A histidine sits on a strand of the DUF4783 domain-containing protein from a Saprospiraceae bacterium, in a site it shares with aromatic and charged side chains. An 82-residue helical minibinder was designed against this surface. All structures and binding effects described here were computed, not measured.

Target: MRLPLIVVLSIFGLSAQTQGFSNFLDLMRKSDLNSMAEMMDQRMQYCFNDQIEIADKSVVIKALKAFLDRNVPKSIQPVHKGNSKGDDSSFTIATMESLNGRKYRIYLYGEAVHSKFLIKELRIDPL

Starting binder: NIRIIIAIAIIYEIFRRRRRRERRRLLRRLIRLVEEMAREGEEYAEEALEKLREAERGDSENLDNTLYDVLHMFRRELKRAA

Structure prediction before any mutation:
Amino acid sequence: MRLPLIVVLSIFGLSAQTQGFSNFLDLMRKSDLNSMAEMMDQRMQYCFNDQIEIADKSVVIKALKAFLDRNVPKSIQPVHKGNSKGDDSSFTIATMESLNGRKYRIYLYGEAVHSKFLIKELRIDPL
Amino acid sequence: NIRIIIAIAIIYEIFRRRRRRERRRLLRRLIRLVEEMAREGEEYAEEALEKLREAERGDSENLDNTLYDVLHMFRRELKRAA
Repeated sequence: MRLPLIVVLSIFGLSAQTQGFSNFLDLMRKSDLNSMAEMMDQRMQYCFNDQIEIADKSVVIKALKAFLDRNVPKSIQPVHKGNSKGDDSSFTIATMESLNGRKYRIYLYGEAVHSKFLIKELRIDPL
Repeated sequence: NIRIIIAIAIIYEIFRRRRRRERRRLLRRLIRLVEEMAREGEEYAEEALEKLREAERGDSENLDNTLYDVLHMFRRELKRAA
């Protein structure tokens, strides 16, 4: 029965957007800043304070390094995601617990551009 | 487009607040703005309004998820208008 086999194989497929966020969060757990930078757009929106800023990814990576040095990840768990059918953009929400006991909400926004998933916004808020 | 920008700013302000009372006060402001947008016939605003009213009755975790869903709807609409 060829049709049931084809349907089963199709069901196990994962979207590139889901893999991209999962990969980025894995790199964040490891504090692998160089690999994270490869997934970022050249210019990003970021917010580790109360203000949203647009900057070159090198600025964002320096800020992220400072944050992760002060807040070594104990756990990062995705808790919510969204996109629309046919939409090139999506987001994910994760919660992070640091070894120092502090907890954070992480917001990631990204777009698939020419089959490459790029992170365009990163926001970290205390819980 | 200015109302969408204001709505997005209110959503980000809600995320900054830790106190439930402040968050719900800002949520009511957001709902009033989106009601005006929906009265002007904006279909995305009607969908967003329905989600926001449901979340107003829910807990904080449900509210945050809804706010991110609505934020995405508004960002998509801004992108289309540009």

The binder's fourth helix lay across the target's strands, with its first helix at the edge of the site. Each mutant was built from and compared with the best design so far, called the reference. Swaps always refer to binder residues.

## Positions 15 and 18

Swapping Phe15 to Arg and Arg18 to Lys reduced predicted binding. Phe15, in the first helix, had grazed the target's Arg123, and Arg18, in the following loop, had grazed its Pro126. The mutant could not be docked reliably. Repulsion between Arg15 and Arg123 was possible, but neither swap was tested alone.

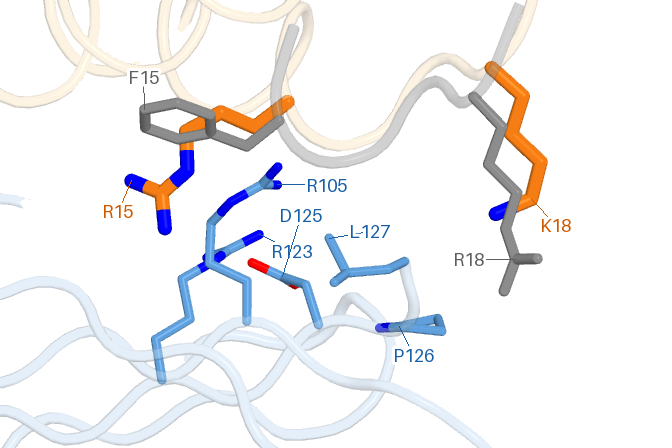
Phe15 to Arg and Arg18 to Lys near the target's Arg123 and Pro126, with old side chains gray, new ones orange and target residues blue. Throughout, dashed lines are the polar contacts of just the one model drawn; a bond that most other predictions lack is treated as absent in the text.

## Position 14

Ile14 to Val was predicted to be tolerated. Neither side chain held a steady contact with the target, and although the binder's Tyr68 and His72 picked up contacts elsewhere, the reference stayed.

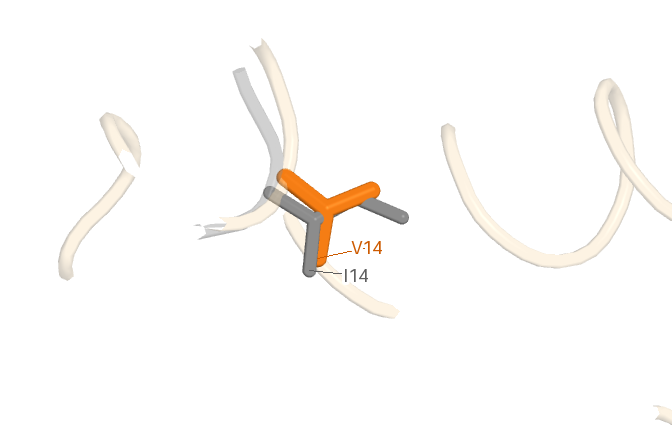
Ile14 to Val, with no target residue close enough to draw.

## Positions 64 and 76

With Asp64 to Thr and Arg76 to Gln, both in the fourth helix, the modelled interaction got stronger. Position 64 traded a salt bridge with the target's Arg105 for packing against it. Arg76 had rested on the target's Ser84, whereas Gln76 hydrogen-bonded to Asp87 and Ser89. The shorter amide may have fitted this polar patch better, though either swap could have supplied the gain. This mutant became the reference.

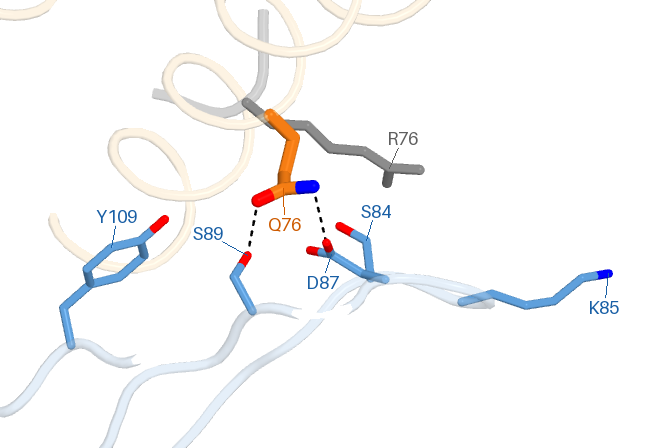
Arg76 to Gln beside the target's Ser84, Asp87 and Ser89.

## Positions 61 and 75

Glu61 to Tyr with Arg75 to Phe was predicted to be very damaging. Glu61 had formed a salt bridge with the target's Arg105, while Tyr61 found no lasting partner. Arg75 had hydrogen-bonded to the target's Tyr107, packed against Tyr109 and paired with Glu121. Phe75 only leaned on Tyr107 and Arg123. Losing these charge pairs probably contributed.

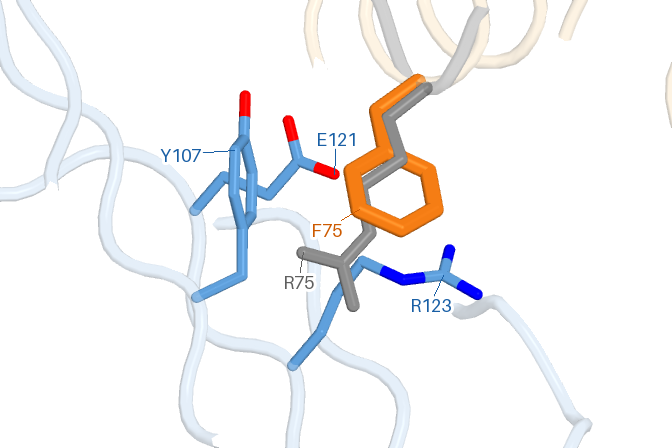
Arg75 to Phe near the target's Tyr107, Glu121 and Arg123, with the old binder laid onto the new pose.

## Position 69

Changing Asp69 to Asn sharply reduced predicted binding. Asp69, in the fourth helix, had hydrogen-bonded to the target's His80, and the mutant had no dependable pose. Asparagine is almost the same size but neutral, suggesting that the histidine favored a carboxylate partner.

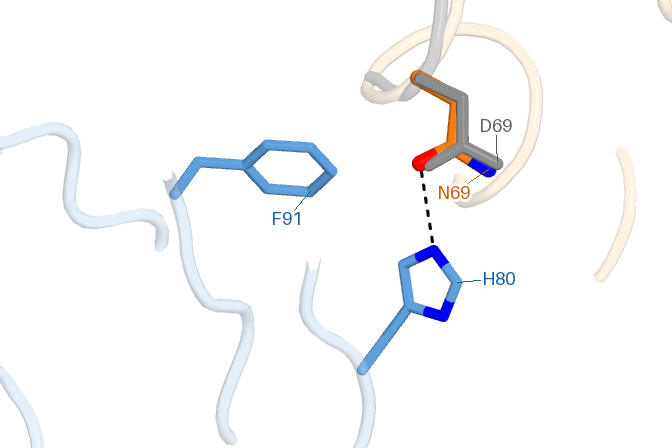
Asp69 to Asn beside the target's His80 and Phe91.

## Positions 12 and 65

The modelled interaction became much weaker with Tyr12 to Asp and Asn65 to Ser. Tyr12 had hydrogen-bonded to the target's Gln45 and Glu121 and packed against Ile52, while Asn65 had rested on His80. No convincing complex emerged. Both side chains shrank, and Asp12 may also have been repelled by Glu121.

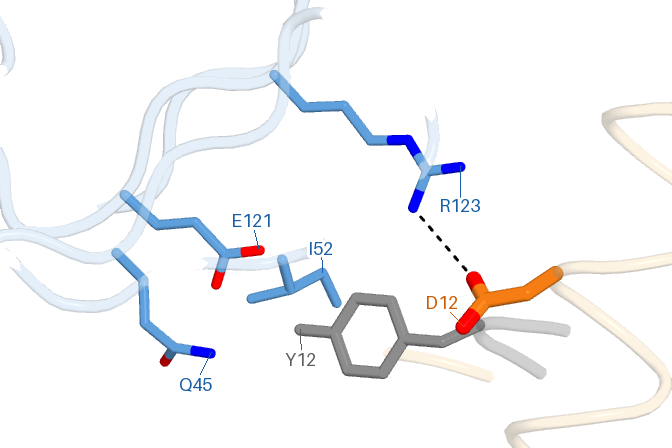
Tyr12 to Asp near the target's Gln45, Ile52 and Glu121.

## Position 71

Predicted binding was reduced by Leu71 to Val. Both residues only brushed the target's Tyr107, but the binder's Arg75 lost its hydrogen bond to that tyrosine. Valine is shorter and less suited to helices, so it may have unsettled the fourth helix.

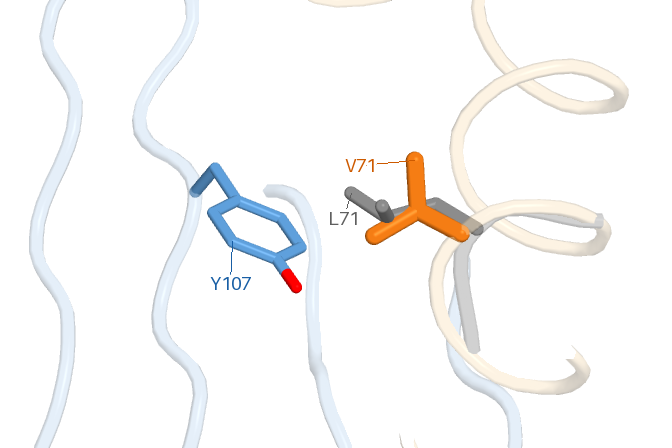
Leu71 to Val beside the target's Tyr107.

## Positions 15 and 16

Phe15 to Trp with Arg16 to Gln greatly weakened the modelled interaction. Trp15 lay against the target's Arg123, as Phe15 had. Gln16 kept a hydrogen bond to the backbone of the target's Asp50 but no longer packed against that residue. These small differences did not explain so large a loss.

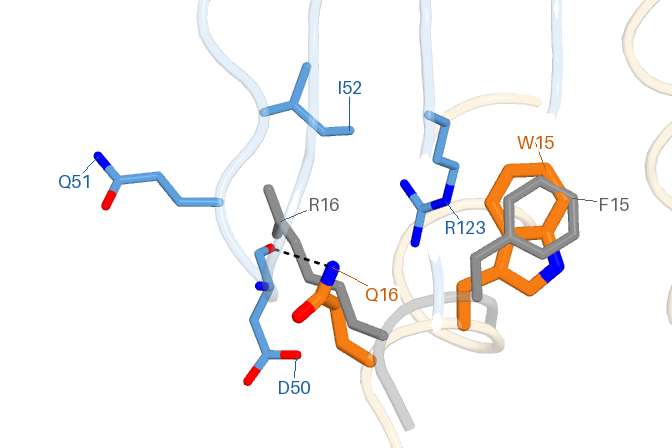
Phe15 to Trp and Arg16 to Gln near the target's Asp50 and Arg123.

## Position 65

Asn65 to Phe was predicted to be highly advantageous. Asparagine had packed only against the target's His80, whereas phenylalanine also reached Val79 and Ile93. The ring presumably covered a hydrophobic patch that the small polar side chain had left open. This mutant became the reference.

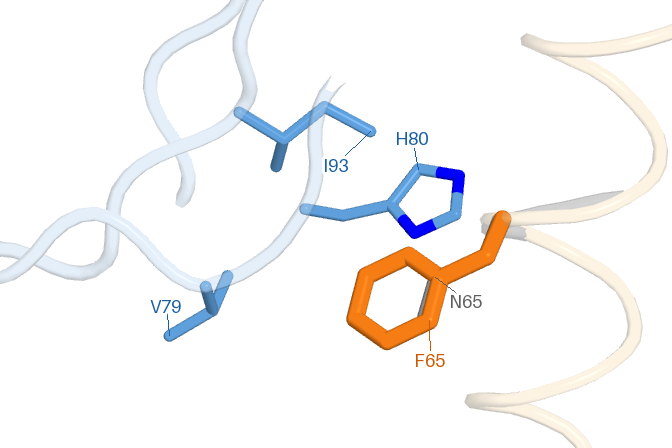
Asn65 to Phe beside the target's Val79, His80 and Ile93.

## Position 16

Arg16 to Glu left predicted binding essentially unchanged. Packing against the target's Asp50 gave way to glancing contacts with Asp50, Gln51, Ile52 and Arg123. Charge evidently mattered little here, and the reference was retained.

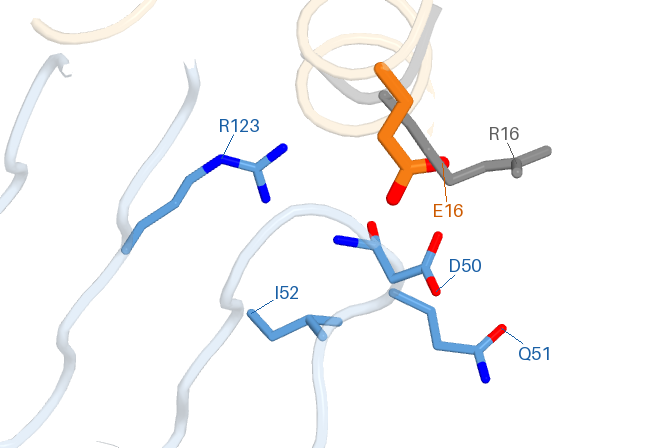
Arg16 to Glu near the target's Asp50, Gln51, Ile52 and Arg123.

## Positions 15 and 24

Predicted binding was improved by Phe15 to Leu with Arg24 to Leu. Leu15 skimmed the target's Arg123, like its predecessor, and position 24, in the second helix, had no steady target contact either way. Elsewhere, the binder's Arg18 gained packing and a backbone hydrogen bond with the target's Pro126, and its His72 hydrogen-bonded to Asp87. The benefit therefore seemed indirect, and both swaps entered the reference.

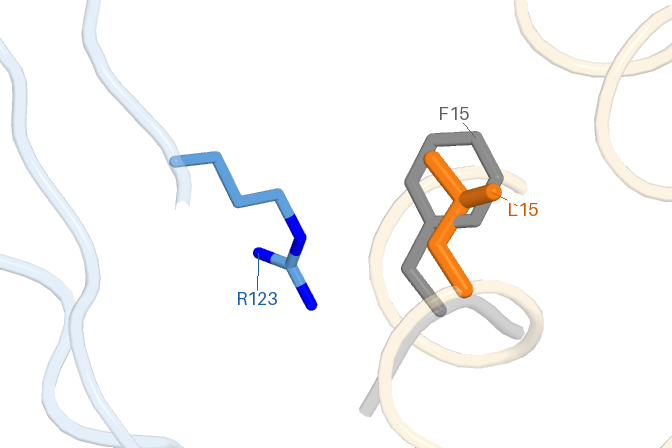
Phe15 to Leu beside the target's Arg123.

## Positions 16 and 18

Arg16 to Asn with Arg18 to Tyr was predicted to be tolerated. Asn16 added hydrogen bonds to the target's Arg123 and Asp50 backbone. Tyr18 gave up the arginine's bonds to the backbone of Pro126 and Leu127, and the binder's His72 lost its bond to Asp87. Gains and losses may have cancelled, and the reference stood.

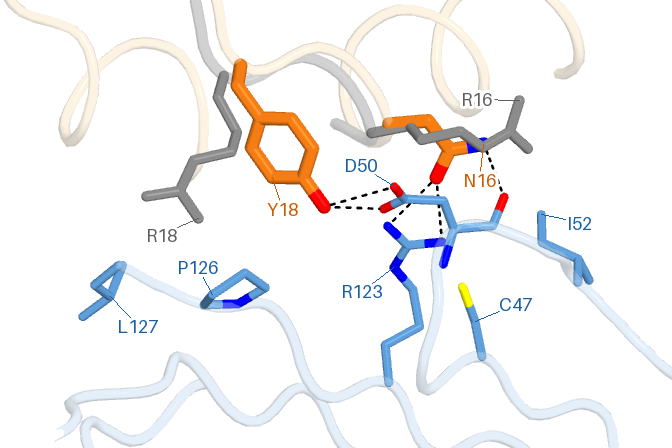
Arg16 to Asn and Arg18 to Tyr near the target's Asp50, Arg123, Pro126 and Leu127.

## Position 16 again

On its own, Arg16 to Gln made no real difference to predicted binding and was not kept. Gln16 still packed against the target's Asp50 and added a hydrogen bond to its backbone. This pointed to bulky Trp15 as the likelier cause of the earlier loss, although the reference had changed since.

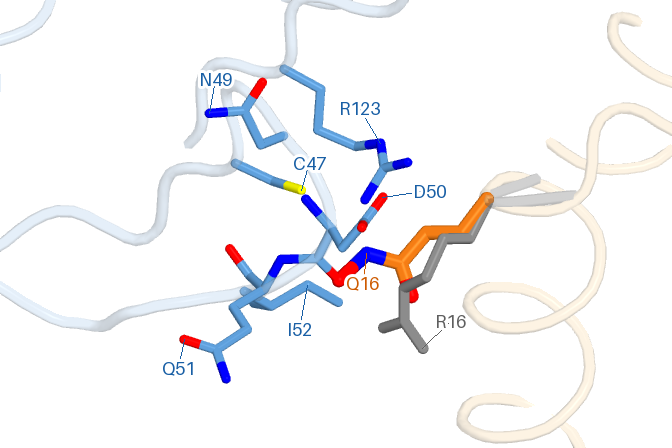
Arg16 to Gln near the target's Asp50, Ile52 and Arg123.

## Positions 68 and 69

Tyr68 to Phe with Asp69 to Glu left the modelled interaction far weaker. Phe68 still packed against the target's Phe91, Ile93 and Tyr107, and Glu69 still hydrogen-bonded to His80. However, the binder's Arg18 and His72 lost their bonds to Pro126 and Asp87, despite new contacts elsewhere. The longer acid or the missing hydroxyl may have shifted the binder.

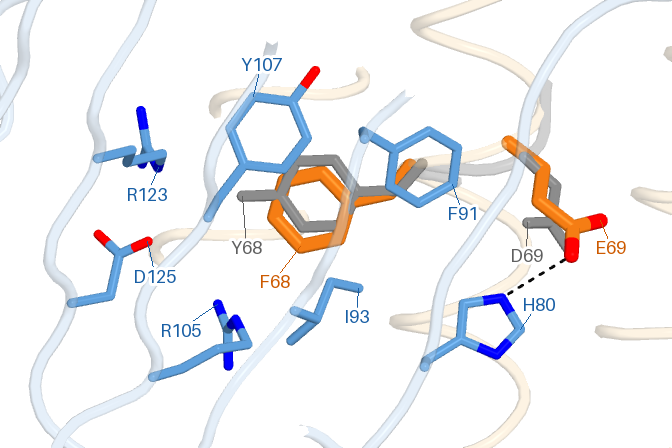
Tyr68 to Phe and Asp69 to Glu near the target's His80, Phe91, Ile93 and Tyr107.

## Positions 65 and 69

Predicted binding was greatly reduced by Phe65 to Glu with Asp69 to Tyr. Glu65 kept contact with the target's Ile93 but lost Val79 and His80, and Tyr69 lay against Phe91 without bonding to His80. New hydrogen bonds from the binder's Tyr68 to the target's Arg123 and Asp125 apparently could not compensate.

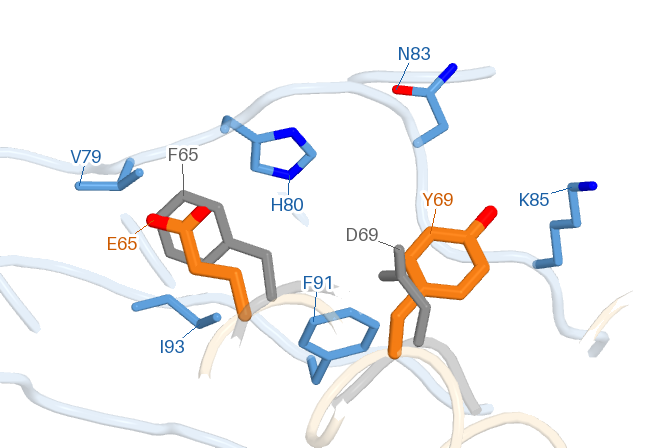
Phe65 to Glu and Asp69 to Tyr near the target's Val79, His80, Phe91 and Ile93.

## Positions 65 and 75

Phe65 to Leu with Arg75 to Glu was predicted to be severely damaging. Leu65 reached the target's His80 and Ile93 but not Val79. Glu75 lost the arginine's contacts with Tyr107 and Tyr109 and put a negative charge beside the target's Glu121. Repulsion and reduced packing could both have contributed.

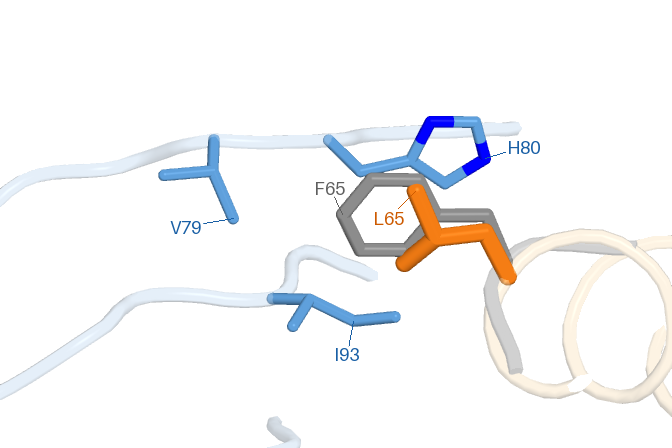
Phe65 to Leu beside the target's Val79, His80 and Ile93.

## What the target favored

The best design carried Phe15 to Leu, Arg24 to Leu, Asp64 to Thr, Asn65 to Phe and Arg76 to Gln. Its interface was modelled with confidence, and its predicted binding was far stronger than at the start.

Final binder: NIRIIIAIAIIYEILRRRRRRERLRLLRRLIRLVEEMAREGEEYAEEALEKLREAERGDSENLTFTLYDVLHMFRQELKRAA

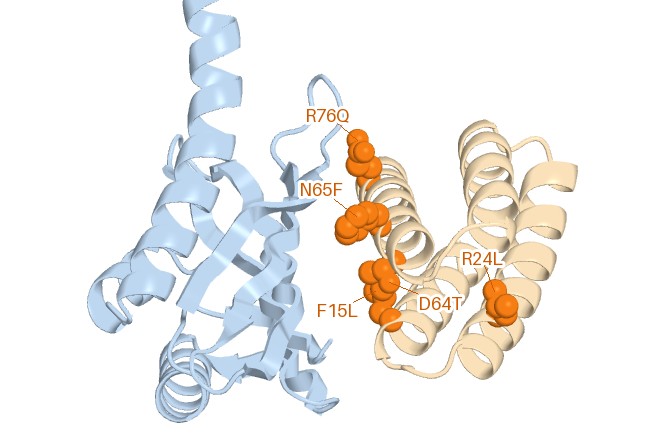
The final complex, with the target pale blue, the binder pale orange and side chains that differ from the start as orange spheres.

The predictions favored an interface carried by the fourth helix. Single swaps gave the clearest guidance: an aromatic ring at 65 over the target's Val79, His80 and Ile93, aspartate at 69 facing His80, and leucine over valine at 71.

Paired swaps supported, less directly, arginine at 75 and tyrosine at 12 beside the target's Glu121, tyrosine at 68 against Phe91, Ile93 and Tyr107, threonine at 64 by Arg105, and glutamine at 76 by Asp87. The binder's His72 on Phe91 and its Lys79 by Asp88 also contributed contacts but were never varied. Position 16 accepted varied polar side chains.

The predictions argued against replacing Asp69, even conservatively, removing the positive charge at 75, putting an acid at 12 or 65, or placing tryptophan or arginine at 15.